Side-chain swaps in a minibinder against a Bacillota bS18 alanine acetyltransferase

A tryptophan on one of the target's strands was the most distinctive residue of this site, offering its broad indole ring to the binder amid polar and charged neighbours. The target was [ribosomal protein bS18]-alanine N-acetyltransferase from Bacillota, and the binder was a helical miniprotein of 77 residues.

Target sequence: MSEQTDLVFRLMALEDVDAVWELERLAFPTPWPRDAFVNELTINPNARYVVAVRDGQVIAYCGMWIVLDEAHITNVAVHPACRGQKIGERLMRQMMGLAYLYGARGMTLEVRPSNTVARNMYAKLGFTEQGRRKRYYSDNDEDALIMWVTLHEE

Starting binder sequence: MTMKEKFEKAFNEFMEKQGSKYSEEEREELIEWYNILIELGTDDDLQELISFLEGGNPGRAYKNLILFVKYVLKRNS

The two are predicted to dock like this:
Amino acid sequence: MSEQTDLVFRLMALEDVDAVWELERLAFPTPWPRDAFVNELTINPNARYVVAVRDGQVIAYCGMWIVLDEAHITNVAVHPACRGQKIGERLMRQMMGLAYLYGARGMTLEVRPSNTVARNMYAKLGFTEQGRRKRYYSDNDEDALIMWVTLHEE
Amino acid sequence: MTMKEKFEKAFNEFMEKQGSKYSEEEREELIEWYNILIELGTDDDLQELISFLEGGNPGRAYKNLILFVKYVLKRNS
């Protein structure tokens, strides 16, 4: 038996959709509909989704689209009760490794300028600010910072 | 409705509700991308994009449309 409860990172399966959708609704003011997650797993060949599982429960997810040699993060969500445990950072490292294995040489994401916690985490992972998308966030018309990292083996 | 008719409806409704949040140049780009996707996209491509258009988020729609255009053009090159 194991007294140690570890996170398990694995590819998202259809059986995870309801749990991921619940996280989406908890994390975002304008959540994706449930069917969007189904489509990501069944009809979008560019999509790669990873879940973090603890004690049989999905507590975080991250998705990306790999188009050409670029990985574009779609969403990152960690269950609110599990924040502050570096789960987002660990999940992003999993995504960076997976993207490299699938042929990506760079990864990009959007983040609110106001989200200093996320920005600091991404900077720690090697992302740098490369631009802005004006009025990207529909809830408050905040610009998105575009951050980029060059992916390396390991 | 055909998938192309569904996509056309979703795109037009999105542009009616959210098009004013884009610059004139961005709206022209979105129309060009729409035309490429209608011409070259499969039913699966269009079905994927309808979800994001119906979600109504201008930033996601813009990003996802251009990414699918790049994908579709590469696939058909």

Every structure here was computed, and every verdict on binding was a prediction from scoring a modelled interface, with nothing measured. Each candidate was compared with the template, meaning the best design up to that point.

In the starting model, binder helices 3 and 4 supplied most of the interface. The binder's F52, N64, L67 and F68 surrounded that tryptophan, target W65, while its R60 and K63 formed salt bridges with target E24 and E110, respectively.

The first candidate carried S51P in helix 3, and the swap was predicted to be highly advantageous. The serine had rested against target A36 and hydrogen bonded to target N39. Proline kept the A36 contact, and the backbone of binder Q47 took over as N39's partner, although binder R60 lost its salt bridge to target E24. Proline often disturbs a helix, but here its compact, rigid ring may have settled this segment against the target. The contacts alone did not explain so large a gain. This candidate became the template.

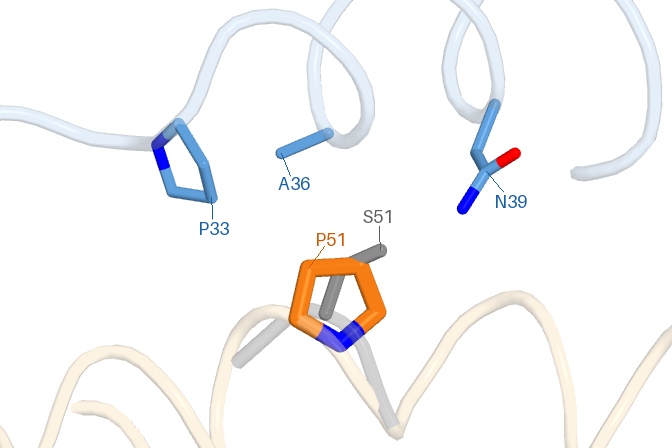
S51P beside target P33, A36 and N39, with the old side chain in gray, the new one in orange and target residues in blue. Dashes in these pictures mark polar contacts in a single prediction; the text follows the consensus of the predictions, so the two can differ.

With N64P in helix 4, the modelled interface deteriorated severely. The asparagine had lain against target W65, whereas the variant could not be placed on the target with any confidence. Proline lacks the amide hydrogen needed for a helical hydrogen bond, so it plausibly distorted the helix that carried much of the binding face. The template kept N64.

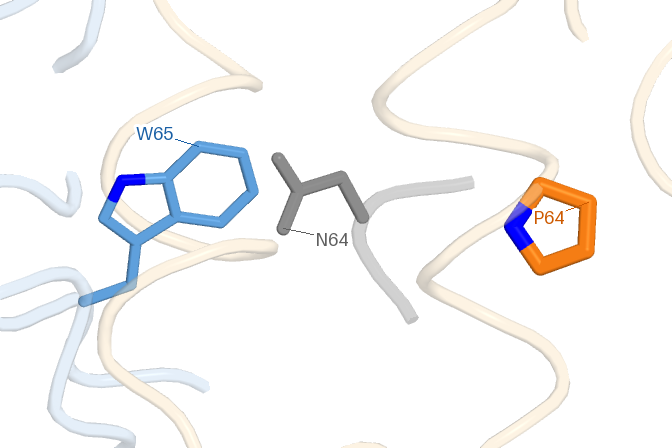
N64P near target W65, with the variant laid onto the earlier design's pose.

The next candidate combined E48T and F52I in helix 3 and was superior by the score. Binder E48 had hydrogen bonded to target N44, but it had also held a negative charge close to target E40. Threonine gave up the bond and removed the charge while still touching N44. At binder position 52, isoleucine retained the phenylalanine's contacts with target W32 and W65 but no longer reached A36.

Elsewhere, binder R60 recovered its bridge to target E24, binder P51 met target D35, and binder F68 left target N44. Relief of charge repulsion was a reasonable explanation, as was a better fit for the smaller hydrophobic residue, but neither swap could be credited alone. Both were carried forward.

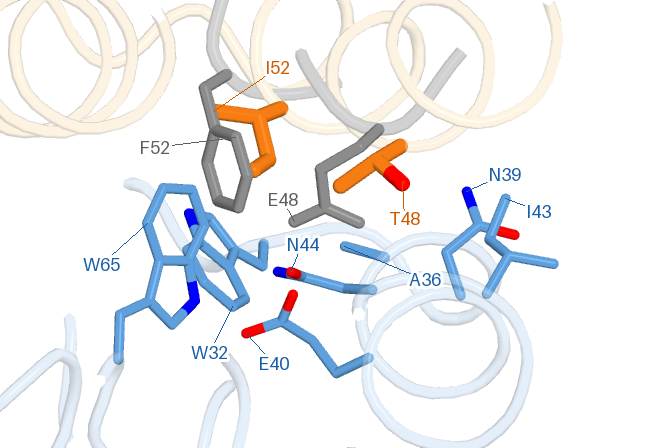
E48T and F52I with target W32, A36, N39, E40, I43, N44 and W65.

L49Y, also in helix 3, was predicted to be very damaging. The leucine had only grazed target W65, and tyrosine found no consistent partner on the target. So small a change in contacts did not account for the result. Perhaps the leucine mattered to the binder's own packing, which a larger ring with a polar tip could have upset. L49 stayed.

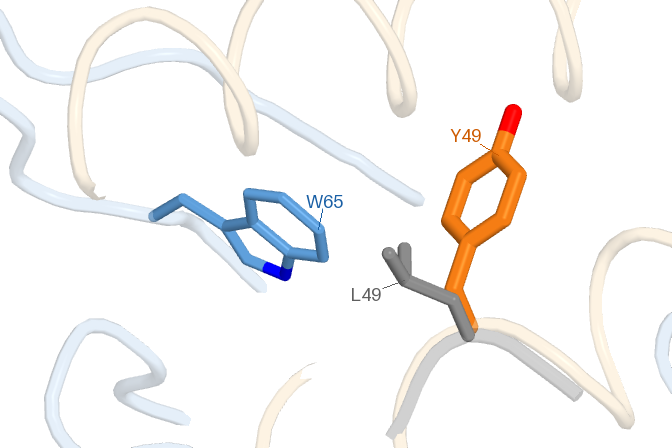
L49Y shown with target W65.

Pairing R60L with L67I in helix 4 gave a candidate that was far inferior by the score. In the template, the arginine had formed a salt bridge with target E24, hydrogen bonded to target N75 and the T30 backbone, and leaned on target W32. Binder L67 had touched target W65 and H72. The variant had no reliable bound arrangement from which to read new contacts. A leucine side chain could supply none of the arginine's polar interactions, which made R60L a suspect, but this candidate could not separate the two swaps. Neither was kept.

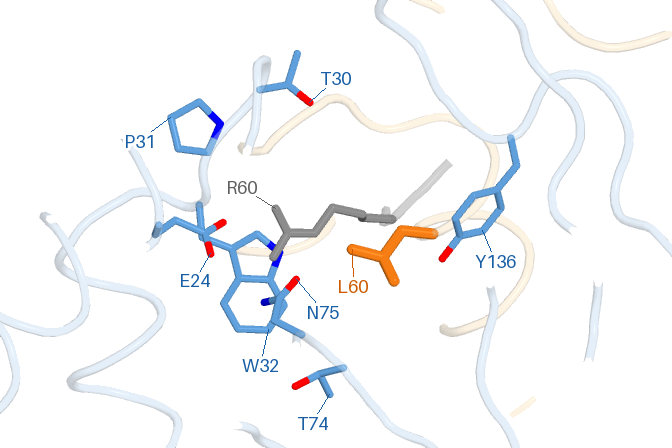
R60L among target E24, T30, P31, W32, T74, N75 and Y136.

The single swap L67S was predicted to be strongly harmful. Leucine had fitted against both W65 and H72 on the target's strands. Serine still touched W65, but exchanged the packing against H72 for a hydrogen bond. That bond was apparently a poor substitute for a substantial nonpolar side chain covering the rings, so the template was unchanged.

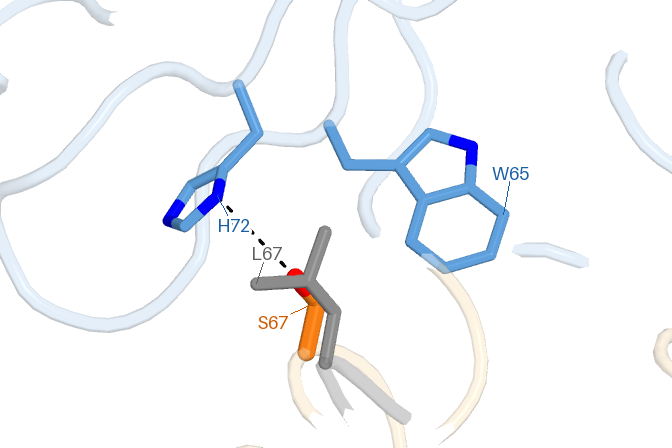
L67S next to target W65 and H72.

When F68M was introduced in helix 4, the modelled interface improved. Methionine sat against target W65, as phenylalanine had. The difference appeared among the binder's neighbouring residues, where T48 came into contact with that tryptophan and I52 moved off it. A slender, flexible side chain may have let the helices settle around the indole more comfortably than a rigid phenyl ring did. M68 joined the template.

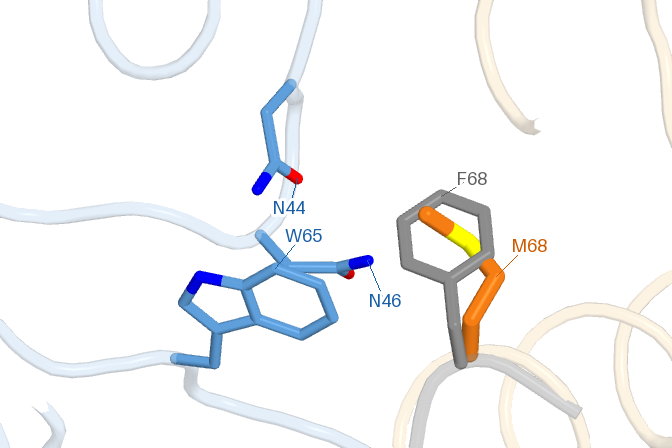
F68M with target N44, N46 and W65.

D44V in helix 3 came out much inferior by the score. Both aspartate and valine contacted target I43, so a hydrophobic replacement might have seemed a natural match. Farther away, binder K21 gained a hydrogen bond to the backbone of target S138, and binder R60 lost its bond to the backbone of target T30. These shifts offered no clear explanation. Aspartate often stabilizes the beginning of a helix, a role valine fills poorly, and that may have been the cost. D44 was retained.

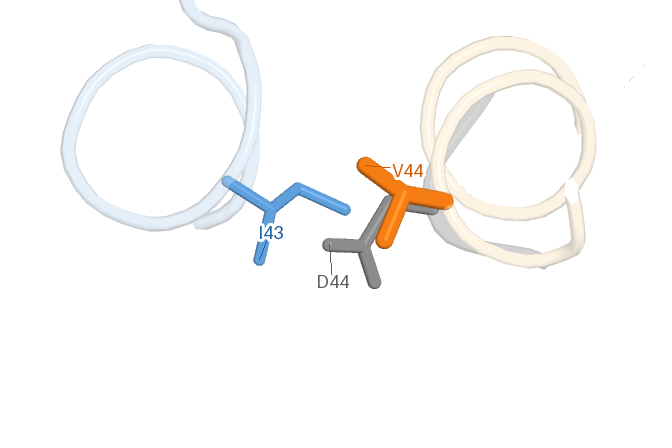
D44V beside target I43.

The candidate with M68W was predicted to be severely damaging to binding. Where methionine had touched only target W65, tryptophan also reached target N44 and N46. Binder I52 returned to target W65, binder K70 met target L68, and the backbone of binder K21 bonded to target R135. However, binder T48 lost target W65, and binder R60 lost its bond to the target T30 backbone. The bulky ring seemed to have shifted the fit, consistent with methionine also outranking phenylalanine here. The template kept M68.

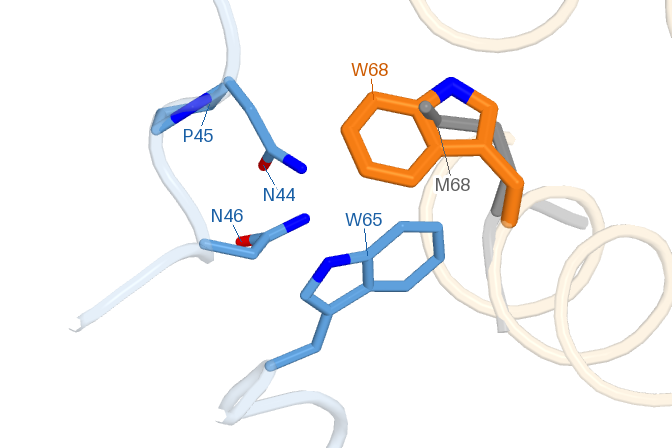
M68W with target N44, P45, N46 and W65.

Y62A in helix 4 made the modelled interface deteriorate sharply. The tyrosine had lain against target R133, and with alanine the binder had no trustworthy placement. An aromatic ring can give an arginine a broad surface to rest on and can also brace its own protein's helices. Losing either role could have caused the drop, and the swap was dropped with it.

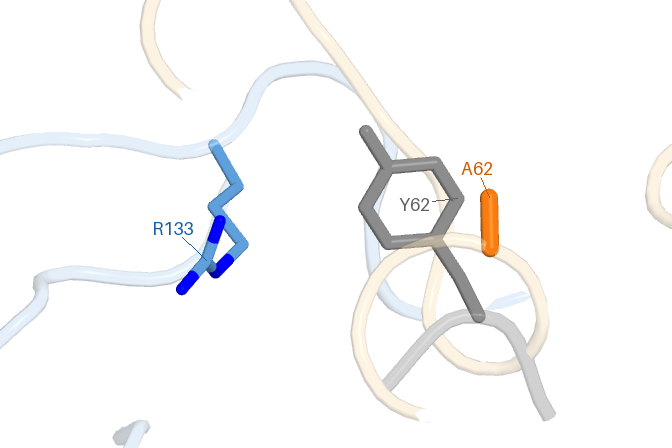
Y62A near target R133.

Another candidate joined E26Q in helix 2 with Y71R in helix 4, and the pair was predicted to be very harmful. Binder E26 had formed a salt bridge with target R133, while the neutral glutamine bonded to the backbone of target K134 instead. Binder Y71 had covered target loop residues P45 and N46, and arginine replaced that packing with hydrogen bonds to target N44 and N46. The new bonds apparently failed to repay the loss of the charge pair, the ring packing or both. Neither swap went forward.

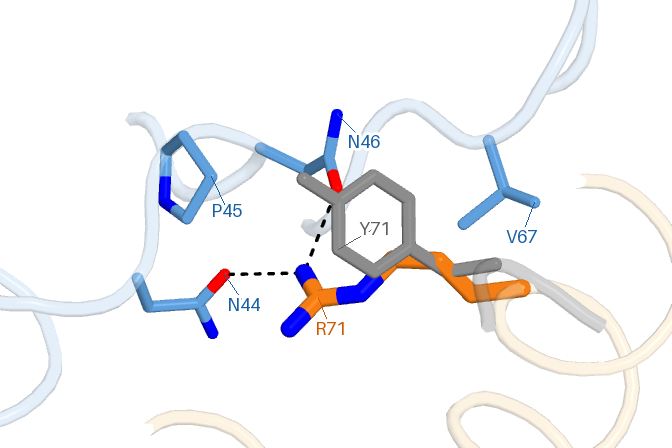
Y71R with target N44, P45, N46 and V67.

K21G in helix 1 together with R60Q in helix 4 was predicted to be tolerated, ranking about level with the template. Glycine gave up the lysine's salt bridge to target D141 and merely brushed target R135. Glutamine lost the arginine's interactions with target E24, F28 and T30, but stayed against W32 and bonded to the backbone of target T74.

Nearby, binder G56 gained a backbone-to-backbone bond with target P31, binder N57 shifted its packing from target T30 to Y136, and binder Y62 left target R133. The new contacts may have compensated for the missing salt bridges. This suggested that a long polar side chain could serve at position 60 without a positive charge. With no gain, the template stood.

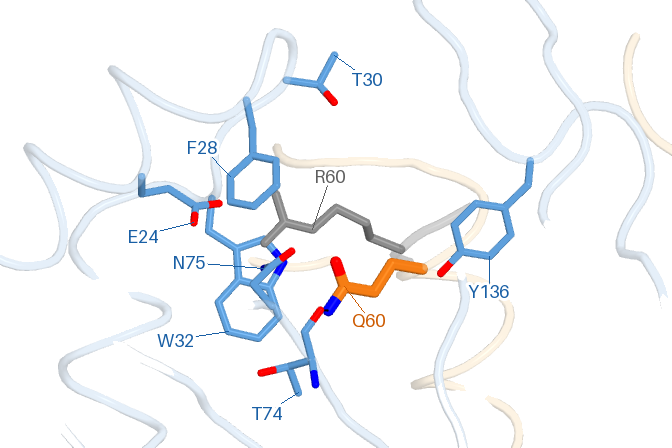
R60Q among target E24, F28, T30, W32, T74, N75 and Y136.

On its own, L67I was predicted to be harmless, though no more helpful than leucine. Isoleucine preserved the packing against target W65 and H72 and added target V67, which binder Y71 now touched as well. Set beside the serine result, this pointed to a need for aliphatic bulk, with some freedom in its shape. It also made R60L the likelier cause of the earlier paired loss, although the template had changed in between. L67 remained.

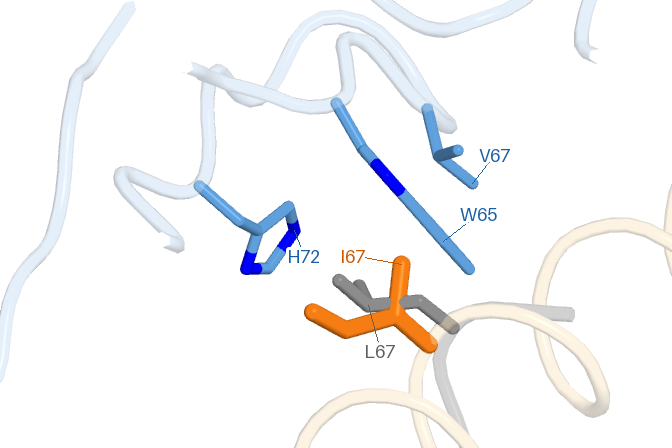
L67I beside target W65, V67 and H72.

The I52W candidate was inferior by the score. In this template the isoleucine had contacted target W32, and tryptophan extended that footprint to target A36 and E40. Binder Q47, R60 and K63 picked up interactions with target N39, T74 and H72, respectively. In exchange, target T30 lost its packing with binder N57 and its backbone bond to binder R60, and binder Y62 came away from target R133. The large ring probably nudged the binder out of a better seating, and I52 was kept.

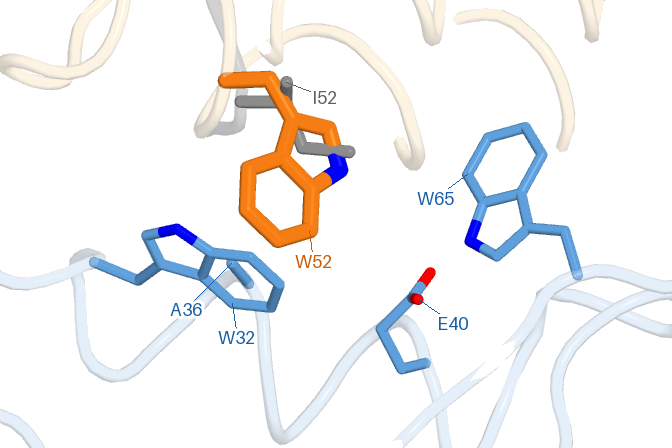
I52W with target W32, A36, E40 and W65.

After the swap P51F, the modelled interface deteriorated. Proline had nestled against target D35 and A36, and phenylalanine touched those along with target P33 and N39. Binder T48 gained a hydrogen bond to target N39 and binder I52 reached target W65, but binder Q47 lost both its backbone bond to N39 and its contact with target I43. That backbone bond had first appeared with proline, supporting the idea that the small ring helped helix 3 sit well. The template retained P51.

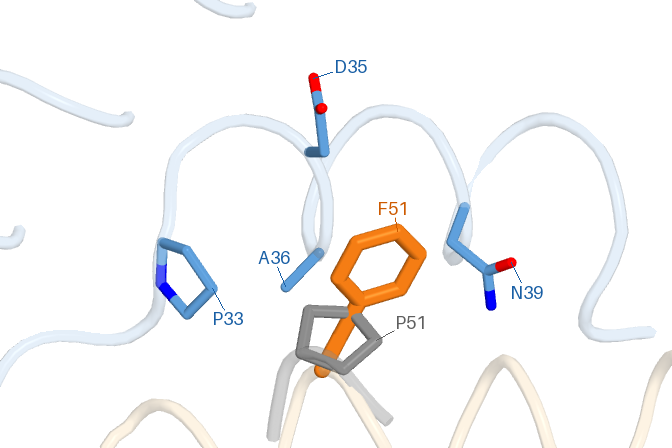
P51F against target P33, D35, A36 and N39.

Y62F and K63I, made together in helix 4, left the candidate about even by the score. Phenylalanine only skimmed target R133, where tyrosine had packed. The lysine had formed a salt bridge with target E110 and a hydrogen bond to the backbone of target I73. Isoleucine lost both, but lay against target H72, E110, R133 and Y136. Broader packing may have offset the missing polar interactions, though the share of each swap was uncertain. The pair was not adopted.

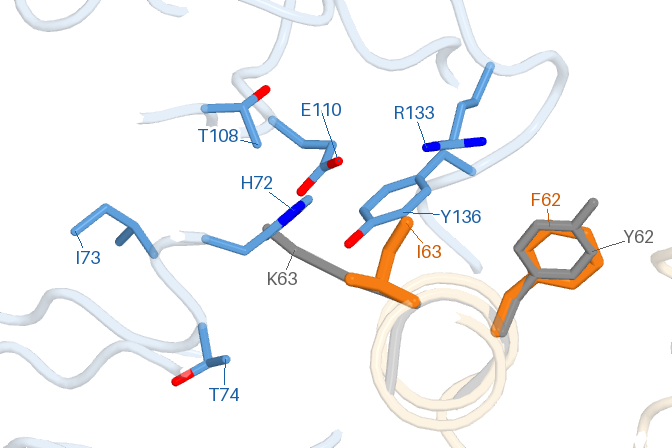
K63I and Y62F with target H72, I73, T74, T108, E110, R133 and Y136.

Y62F alone was predicted to be tolerated, with essentially no change in rank. Phenylalanine rested on target R133 just as tyrosine had. Given the heavy predicted cost of alanine, the ring seemed to be the useful part of this residue and the hydroxyl dispensable. The template kept Y62.

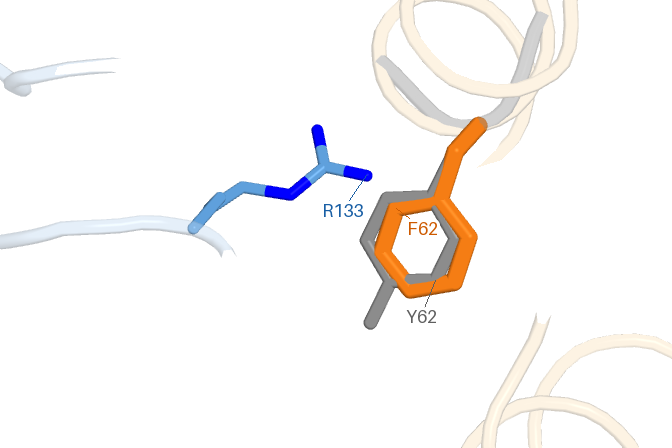
Y62F next to target R133.

The best design overall therefore carried E48T, S51P, F52I and F68M. It was far superior to the starting design by the score, and its interface was modelled with confidence.

Final binder sequence: MTMKEKFEKAFNEFMEKQGSKYSEEEREELIEWYNILIELGTDDDLQTLIPILEGGNPGRAYKNLILMVKYVLKRNS

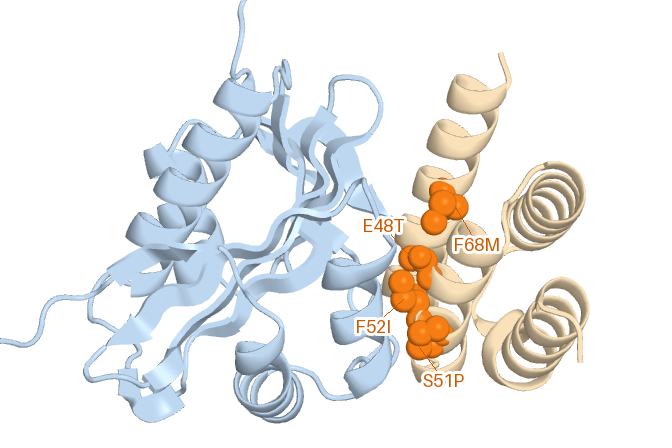
The whole final complex, with the target in pale blue, the binder in pale orange and the side chains that differ from the start as orange spheres.

Taken together, the predictions favored a binder that surrounded target W65 with moderately sized side chains: leucine or isoleucine at position 67 and methionine at 68, alongside N64 and T48. On helix 3 they favored proline at 51 against target D35 and A36, and the combination of a neutral threonine at 48 with isoleucine at 52 against target W32. They also preferred aspartate to valine at binder position 44 and leucine to tyrosine at 49, for reasons the contacts left unclear.

Around that core, the models favored an aromatic ring at binder position 62 beside target R133 and, less directly, a long hydrogen-bonding side chain at 60. Binder E26 and Y71 were best left in place, although they were only changed together. The positive charges at binder positions 21, 60 and 63 appeared more negotiable, since each was removed in a paired swap at little predicted cost.

The changes to avoid, by these predictions, were proline at binder position 64, very small residues at 62 or 67, phenylalanine at 51, and tryptophan at 52 or 68. Those bulky replacements touched more of the target yet ranked lower, suggesting that this site rewarded a side chain's fit more than its reach.